# A nanobody against 5-hydroxyisourate hydrolase, edit by edit

The surface of 5-hydroxyisourate hydrolase that this nanobody covers is a patch of strands and loops, where leucines and small loop residues lie beside polar and aromatic side chains.

Target sequence: MSRSHITTHVLDTGTGRPAVGVSARLDRQTPDGWQEVAEGTTDDDGRITSLGPEALEAGTYRIDFETGSYFAAANTETFFPSVSLIFELTDPAQHYHVPLLISPFAYSTYRGS

Starting nanobody: QVQLQESGGGLVQAGGSLRLSCAASGYTGEFVFMGWYRQAPGKEREFVAAIFLGDTPDYADSVKGRFTISRDNAKNTVYLQMNSLKPEDTAVYYCAAVLMTPENKMYWGQGTQVTVSS

This is the structural model for those sequences.
Amino acid sequence: MSRSHITTHVLDTGTGRPAVGVSARLDRQTPDGWQEVAEGTTDDDGRITSLGPEALEAGTYRIDFETGSYFAAANTETFFPSVSLIFELTDPAQHYHVPLLISPFAYSTYRGS
Amino acid sequence: QVQLQESGGGLVQAGGSLRLSCAASGYTGEFVFMGWYRQAPGKEREFVAAIFLGDTPDYADSVKGRFTISRDNAKNTVYLQMNSLKPEDTAVYYCAAVLMTPENKMYWGQGTQVTVSS
């Protein structure tokens, strides 16, 4: 099917491979706090392409990645129990890809488009 | 097409030094990640060192204090200075990079052989 409005991709820079099986939750900010939009898990290529609807309203969103559980499954200690990324979806006509690079003691993100 | 080309490998005596280079072509933007991995015969590829956007380095425990990663942005080149080499450092060394693009893909070089004799 079509991809969701927000997608993500997780790379494990400690192994040099996609981070497979990382659970993530997408929330949208509302006046009452955070409202869950979707959940997903990274596939064999480290991607989540079905993380909520194909069209979202402008707003502030948060993706919470369960990176601690990912490293724990690999018997690898990590400093970070999870990673939370908050970003702005300002133009609903654009697609938003939120990439994440992880290692046990560091992470990075960027906006490629 | 994006390509990574390693150079600087070779044969060296234990205690010696080598400097590896990795030049990127086919891309003129910034790199989120540039790093080195190595694979010895019969073993899995393992992380060696990397440098992230903002020139922050990270090292595997086995090479800390002996190896130094650096980058020349004008030449789109990353370097690995390898000092105090040990026979255990013998491996094929691979350059890897993640471009600042939506793809979030790890690009790999072909590898360069490093052999450390006792």
């Amino acid at each position: 099917m079509s991809r969701s409005h927000i997608t993500t991709h997780v790379l494990d820079t400690g192994t040099g491979r996609p981070a497979v099986g990382v659970s993530a939750r997408l929330d949208r900010q509302t006046p009452d706090g955070w409202q869950e939009v979707a959940e997903g898990t990274t596939d064999d290529d480290g991607r989540i392409t079905s993380l909520g609807p194909e069209a979202l309203e402008a707003g502030t969103y948060r993706i919470d990645f369960e990176t601690g559980s990912y490293f724990a499954a690999a018997n690898t200690e990590t400093f970070f129990p999870s990673v939370s990324l908050i970003f702005e979806l300002t133009d609903p006509a654009q697609h938003y890809h939120v990439p994440l690079l992880i290692s046990p003691f560091a992470y990075s993100t960027y906006r490629g488009s | 097409q994006v390509q990574l080309q390693e150079s600087g490998g070779g044969l060296v005596q234990a205690g010696g030094s080598l400097r590896l280079s990795c030049a990127a072509s086919g891309y003129t933007g910034e790199f989120v990640f540039m790093g080195w991995y190595r694979q010895a015969p019969g073993k899995e590829r393992e992380f060696v060192a990397a440098i992230f956007l903002g020139d922050t380095p990270d090292y595997a425990d086995s090479v800390k204090g002996r190896f130094t990663i650096s980058r020349d942005n004008a030449k789109n080149t990353v370097y690995l200075q390898m000092n105090s080499l040990k026979p255990e450092d013998t491996a094929v060394y691979y350059c890897a990079a993640v471009l600042m693009t939506p793809e979030n893909k790890m690009y790999w070089g072909q590898g360069t052989q490093v052999t450390v004799s006792s």

Both chains are numbered sequentially, without an antibody numbering scheme. Every structure and outcome here is a computed prediction, and none comes from a laboratory measurement.

The binder's CDR3 loop makes most of the starting contacts. Its Asn104 sits among the target's His9, Leu11, Pro99 and Tyr110, while its backbone hydrogen-bonds to target Tyr110 and Arg47. Binder Phe33, Tyr37, Phe52, Met106 and Trp108 cover the target loop running from Thr13 to Gly16. Each mutant is made from, and compared with, the best design so far, called the working design. Edits always refer to binder residues.

## Val32Thr/Val98Leu/Asn104Ala

This mutant is predicted to bind far worse. It has no reliable modelled placement, so its contacts cannot be read. Previously, Val32 touched target Tyr110, Val98 touched target Leu101, and Asn104 hydrogen-bonded to His9 and Tyr110. Alanine cannot make those side-chain bonds, a plausible cost, but the three effects cannot be separated.

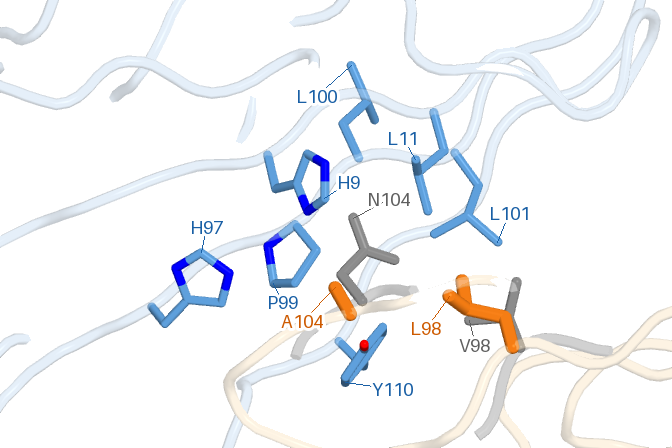
Asn104Ala and Val98Leu near target His9, Leu11, Leu101 and Tyr110, with old side chains gray, new ones orange and target residues blue. Throughout, dashed lines are the polar contacts of just the one model drawn; the discussion ignores those that don't recur across predictions.

## Met106Phe

Met106Phe is expected to help. The CDR3 methionine rested only against target Gly16, whereas phenylalanine also reaches Leu11, Thr13 and Arg17. Glycine leaves its backbone exposed, and a broad, flat ring probably covers that stretch well. Phe106 joins the working design.

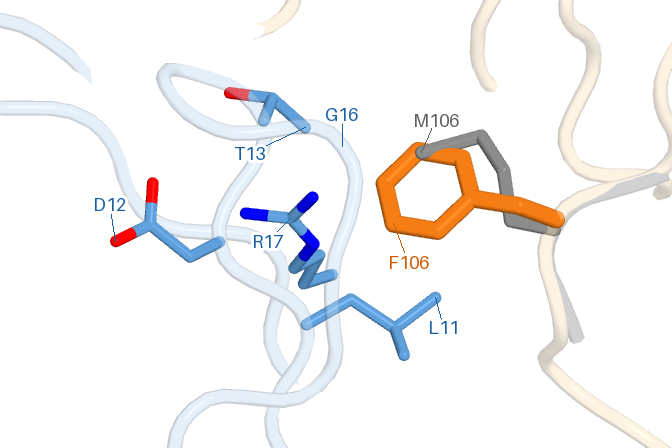
Met106Phe beside target Leu11, Thr13, Gly16 and Arg17.

## Phe106Gln

With glutamine at 106, the nanobody is expected to be a much weaker binder. The amide hydrogen-bonds to the backbone of target Gly16, and binder Tyr37 picks up target Thr15, but the ring's packing is gone. A polar bond, which must compete with water, seems a poor trade for that nonpolar coverage.

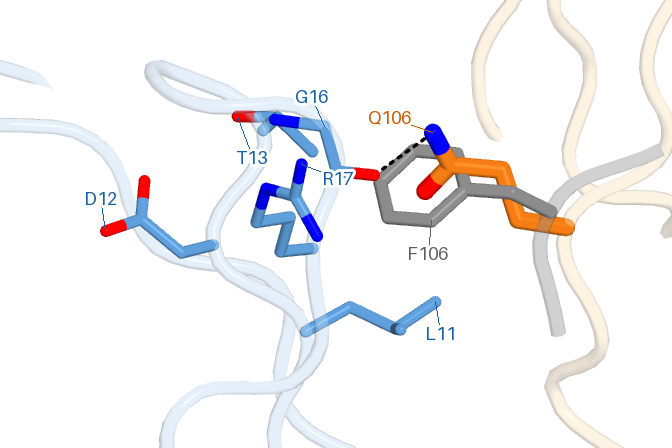
Phe106Gln with target Leu11, Thr13, Gly16 and Arg17.

## Phe52Glu/Thr101Arg/Glu103Arg

The mutant ranks lower. In CDR2, position 52 exchanges packing against target Thr13 for a hydrogen bond to target Ser108. Arg101 loses the backbone bond to Tyr110 and only grazes target Ser113. Where Glu103 made a backbone bond to target Arg47, Arg103 brings a like charge close to it. Repulsion may contribute, though no edit is tested alone.

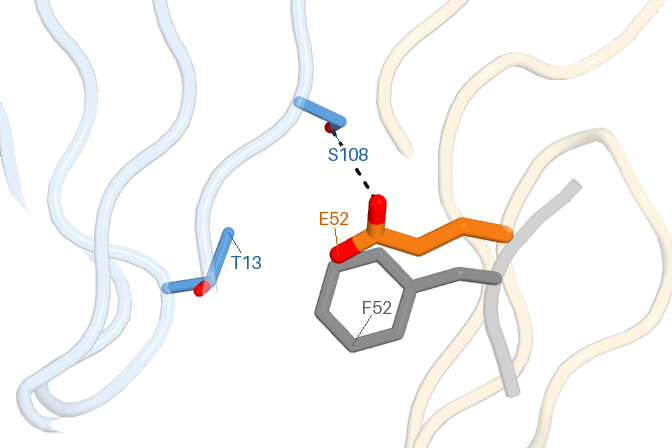
Phe52Glu with target Thr13 and Ser108.

## Phe33Met/Thr101Val/Phe106Pro

Together these edits are expected to hurt badly. In CDR1, Met33 keeps the old ring's contact with target Thr13 but not with Leu101. Val101 loses the backbone bond to Tyr110 and finds no lasting partner, and Pro106 retains only Leu11. Binder Tyr37 and Phe47 add contacts with the Thr13 loop, apparently too little to offset losses at all three sites.

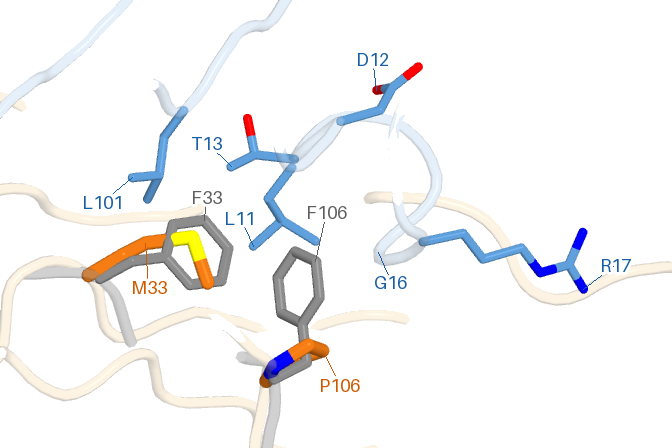
Phe106Pro and Phe33Met near target Leu11, Thr13, Gly16 and Leu101.

## Lys105Met

Lys105Met leaves the ranking essentially unchanged. Both side chains merely brush target Leu11, so this CDR3 position probably engages too little for its charge to matter. The working design keeps lysine.

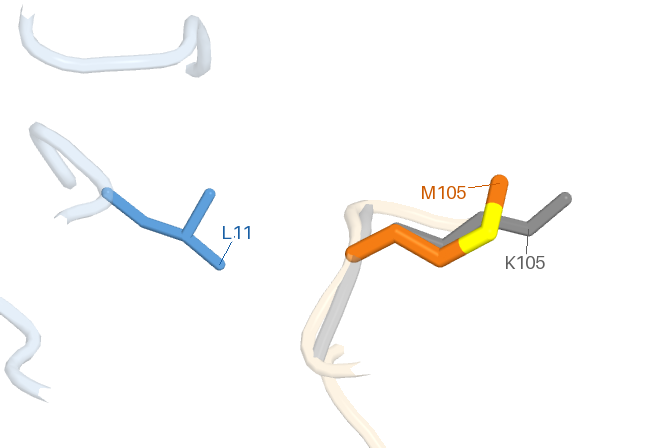
Lys105Met beside target Leu11.

## Phe33Tyr

Tyrosine at 33 is predicted to bind more weakly. The ring still lies against target Thr13 and Leu101, and the added hydroxyl bonds to the Thr13 backbone. Elsewhere, binder Phe106 gains target Asp12 and binder Pro102 loses Gly112. These changes do not clearly explain the result, but they show that an extra hydrogen bond need not improve a design.

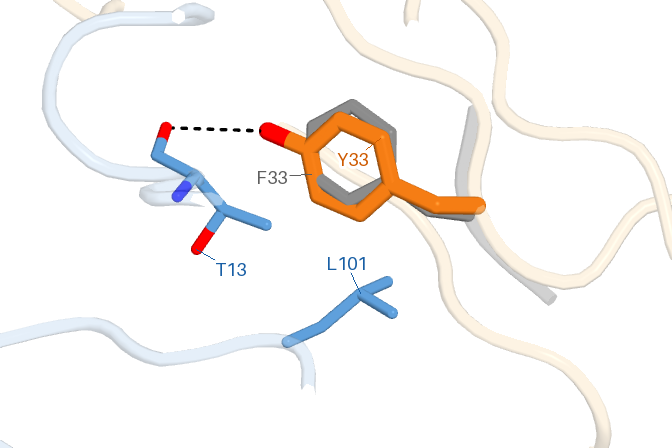
Phe33Tyr with target Thr13 and Leu101.

## Pro102Glu

This mutant ranks about level with the working design. Proline rested against target Gly112, and glutamate rests against the next residue, Ser113. The end of the target chain seems to accept either, and Pro102 stays.

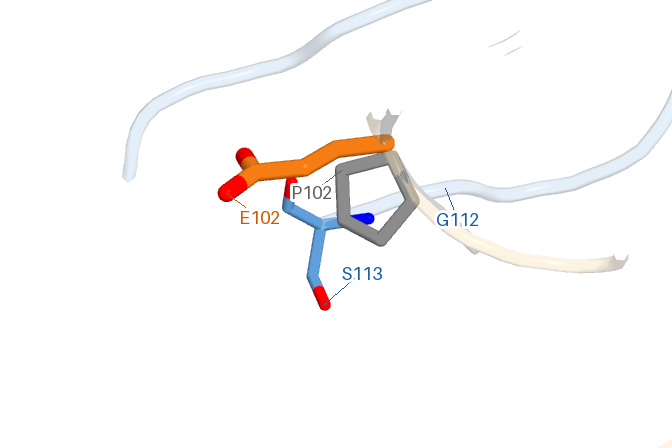
Pro102Glu near target Gly112 and Ser113.

## Asn104Ser

Asn104Ser is predicted to bind more tightly. Serine keeps hydrogen bonds to target His9 through both backbone and side chain, along with packing against His9 and Pro99. It gives up asparagine's bonds to Tyr110 and the His9 backbone, and its contact with Leu11, but gains a bond to His97. A shorter polar group may fit more comfortably by these histidines. Ser104 is carried forward.

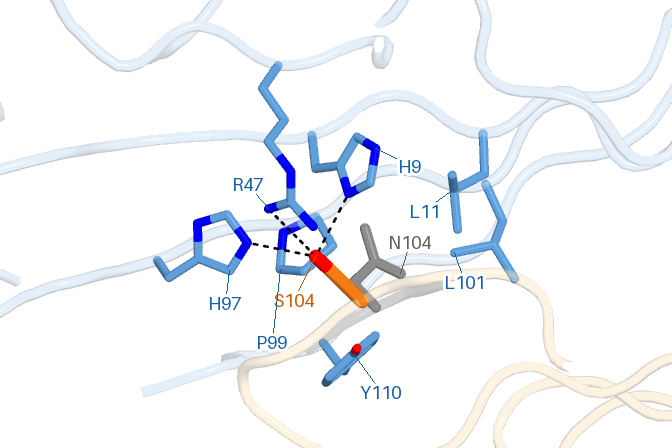
Asn104Ser among target His9, Leu11, His97, Pro99 and Tyr110.

## Val98Tyr/Leu99Pro/Phe106Met

The combination is expected to be a stronger binder. Valine at 98 touched target Leu11 and Leu101; tyrosine keeps both, reaches His9 and Tyr110, and hydrogen-bonds to His9. Binder Pro99, lacking an amide hydrogen, loses leucine's backbone bond to Tyr110 and hardly meets it. Met106 holds Leu11 and Gly16 but releases Thr13 and Arg17. Binder Ser104 loses its side-chain bond to His9 and gains a backbone bond to Arg47.

Tyr98 is a tempting explanation, since its ring suits the leucines and its hydroxyl the histidine, but it is not tested alone. All three edits enter the working design.

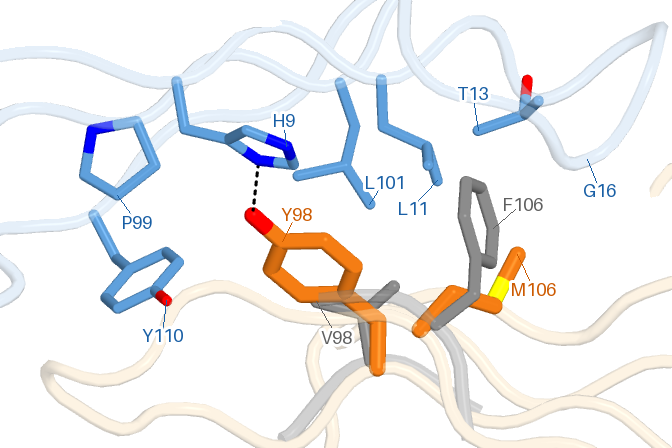
Val98Tyr and Phe106Met with target His9, Leu11, Gly16, Leu101 and Tyr110.

## Tyr98Ser/Met100Trp/Ser104Arg

This mutant ranks far lower, and the prediction settles on no dependable complex. The edits remove Tyr98's broad contact, enlarge the residue lying against target Tyr110, and put a long cation where Ser104 bonded to target Arg47 and His97. Any of these could unsettle CDR3.

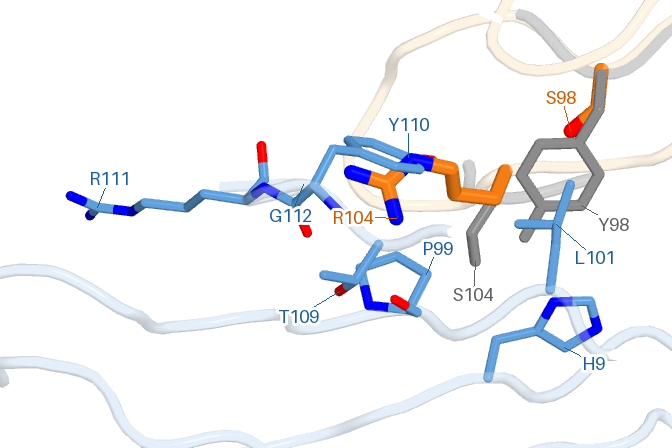
Ser104Arg and Tyr98Ser laid onto the earlier design's pose, near target His9, Leu101 and Tyr110.

## Tyr98Val/Thr101Gly/Ser104Leu

Much weaker binding is predicted for this mutant. Val98 only skims target Leu11, giving up the tyrosine's other contacts. Gly101 preserves the backbone bond to Tyr110. Leu104 spreads across target His9, Val10, Leu11, Pro99, Leu101 and Tyr110, but cannot make serine's side-chain bonds. That packing and a new salt bridge from binder Glu103 to Arg47 apparently fail to compensate.

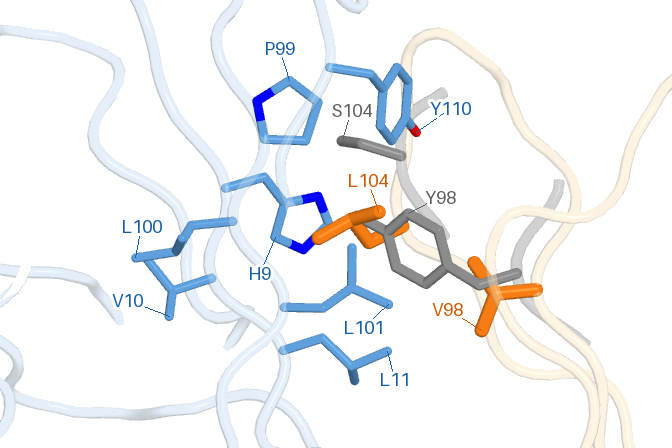
Ser104Leu and Tyr98Val among target His9, Val10, Leu11, Pro99, Leu101 and Tyr110.

## Phe52Glu/Pro102Asp/Ser104Leu

These edits are expected to hurt severely. Glu52 again swaps target Thr13 for a bond to Ser108, and position 102 moves from Gly112 to Ser113. Leu104 keeps the backbone bonds to His9 and Arg47, but serine's side-chain bonds to Arg47 and His97 disappear. Since glutamate was tolerated at 102, suspicion falls more on the other two edits.

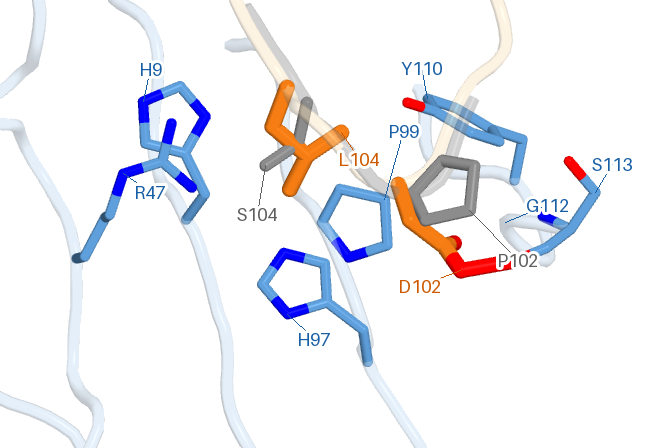
Ser104Leu and Pro102Asp with target His9, Arg47, His97, Gly112 and Ser113.

## Met100Tyr

Met100Tyr is predicted to bind worse. Like methionine, tyrosine lies against target Tyr110, and it adds a bond to the Arg111 backbone. Its CDR3 neighbours lose ground, however: Thr101 lets go of Tyr110, Pro102 of Gly112, and the Ser104 side chain of Arg47. The stiffer, bulkier residue may shift the loop.

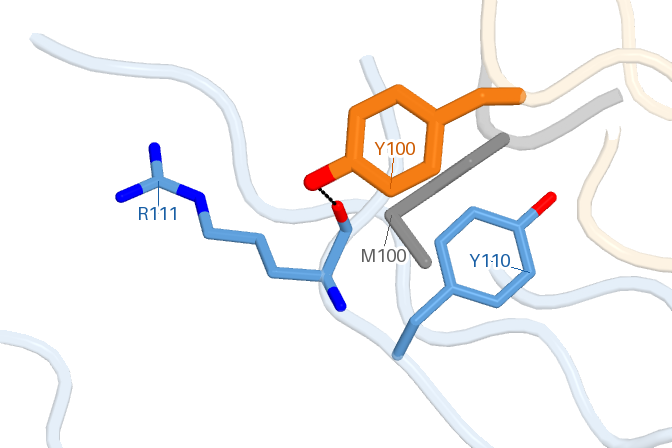
Met100Tyr beside target Tyr110 and Arg111.

## Ser104Leu

On its own, Ser104Leu ranks far lower. Leucine keeps the backbone bonds and touches target His97 and Tyr110, but serine's side-chain bonds and packing against His9 and Pro99 are lost. Binder Tyr98 also loses its hold on His9, suggesting crowding. This edit could by itself account for much of the decline in both combinations containing it.

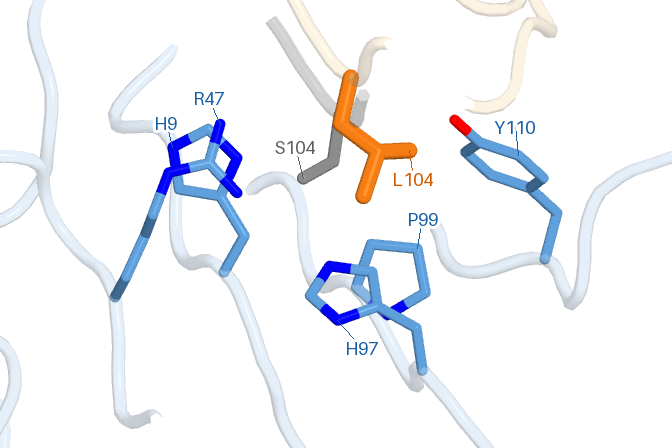
Ser104Leu among target His9, Arg47, His97, Pro99 and Tyr110.

## Ser104Ile

The isoleucine mutant is expected to be a far weaker binder. It contacts target His9, His97 and Tyr110, but of serine's hydrogen bonds only the backbone bond to Arg47 survives. Binder Tyr98 no longer lies against His9. Moving the branch point does not appear to make a nonpolar side chain suit this site.

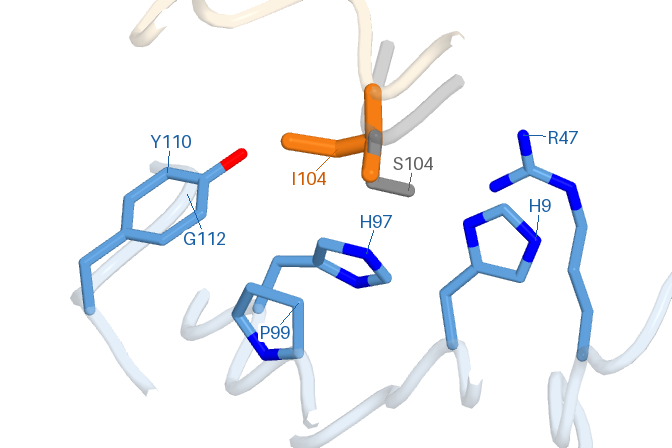
Ser104Ile with target His9, Arg47, His97 and Tyr110.

## Ser104Arg

Arginine at 104 is predicted to bind far more weakly, with no trustworthy placement from which to read contacts. It can form hydrogen bonds, but it is much longer than serine and would bring positive charge near target Arg47. Polarity alone is apparently insufficient, and this edit could explain the lost placement of the earlier mutant carrying it.

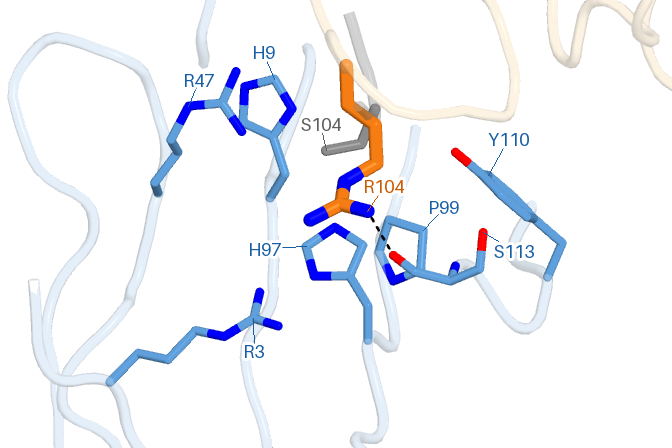
Ser104Arg near target His9, Arg47, His97 and Tyr110.

## Pro99Tyr

Pro99Tyr is expected to hurt. Neither residue does more than graze target Tyr110, so the effect is probably indirect. Binder Ser104 gains packing against His97 but loses its side-chain bond to Arg47, and Pro102 leaves Gly112. Proline may help hold CDR3 in shape.

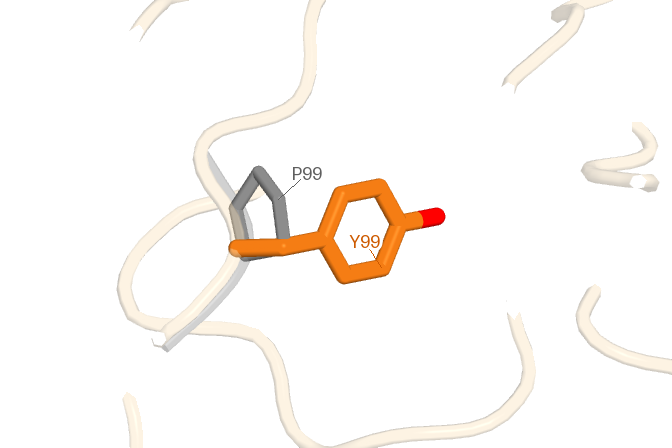
Pro99Tyr, with no target residue close enough to be drawn.

## The final design

The best design overall is the one reached with Val98Tyr/Leu99Pro/Phe106Met. With methionine restored at 106, it differs from the start by Val98Tyr/Leu99Pro/Asn104Ser. It ranks far higher than the starting nanobody, and its interface is modelled with confidence.

Final sequence: QVQLQESGGGLVQAGGSLRLSCAASGYTGEFVFMGWYRQAPGKEREFVAAIFLGDTPDYADSVKGRFTISRDNAKNTVYLQMNSLKPEDTAVYYCAAYPMTPESKMYWGQGTQVTVSS

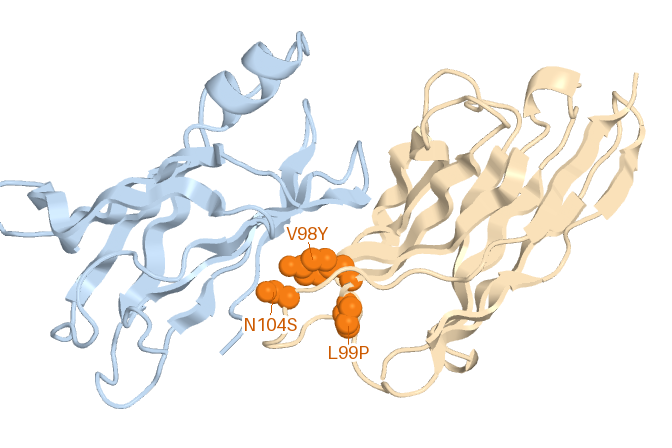
The final complex, with the target pale blue, the binder pale orange and side chains that differ from the start as orange spheres.

## What this target wants from a binder

The predictions favor a small polar side chain at binder position 104, by target His9, Arg47 and His97. Serine does best of those tried, while leucine, isoleucine and arginine are strongly disfavored. Nearby, the best design uses Tyr98 to span target Leu11, Leu101 and Tyr110 and bond to His9, although its contribution is never isolated.

Over the target's Thr13 to Gly16 loop, the predictions favor nonpolar coverage: phenylalanine over tyrosine at binder position 33, and phenylalanine or methionine at 106, where glutamine fares poorly. Binder Tyr37, Phe52 and Trp108 complete that face.

CDR3 also grips target Tyr110, Arg47 and His9 through its backbone at 101, 103 and 104. Proline at 99 and methionine at 100 are each preferred to tyrosine, perhaps because they preserve the loop's fit, while 102 and 105 tolerate the single edits tried. On these predictions, a designer should avoid bulk at 104, positive charge near target Arg47, and hydrogen bonds bought at the expense of existing packing.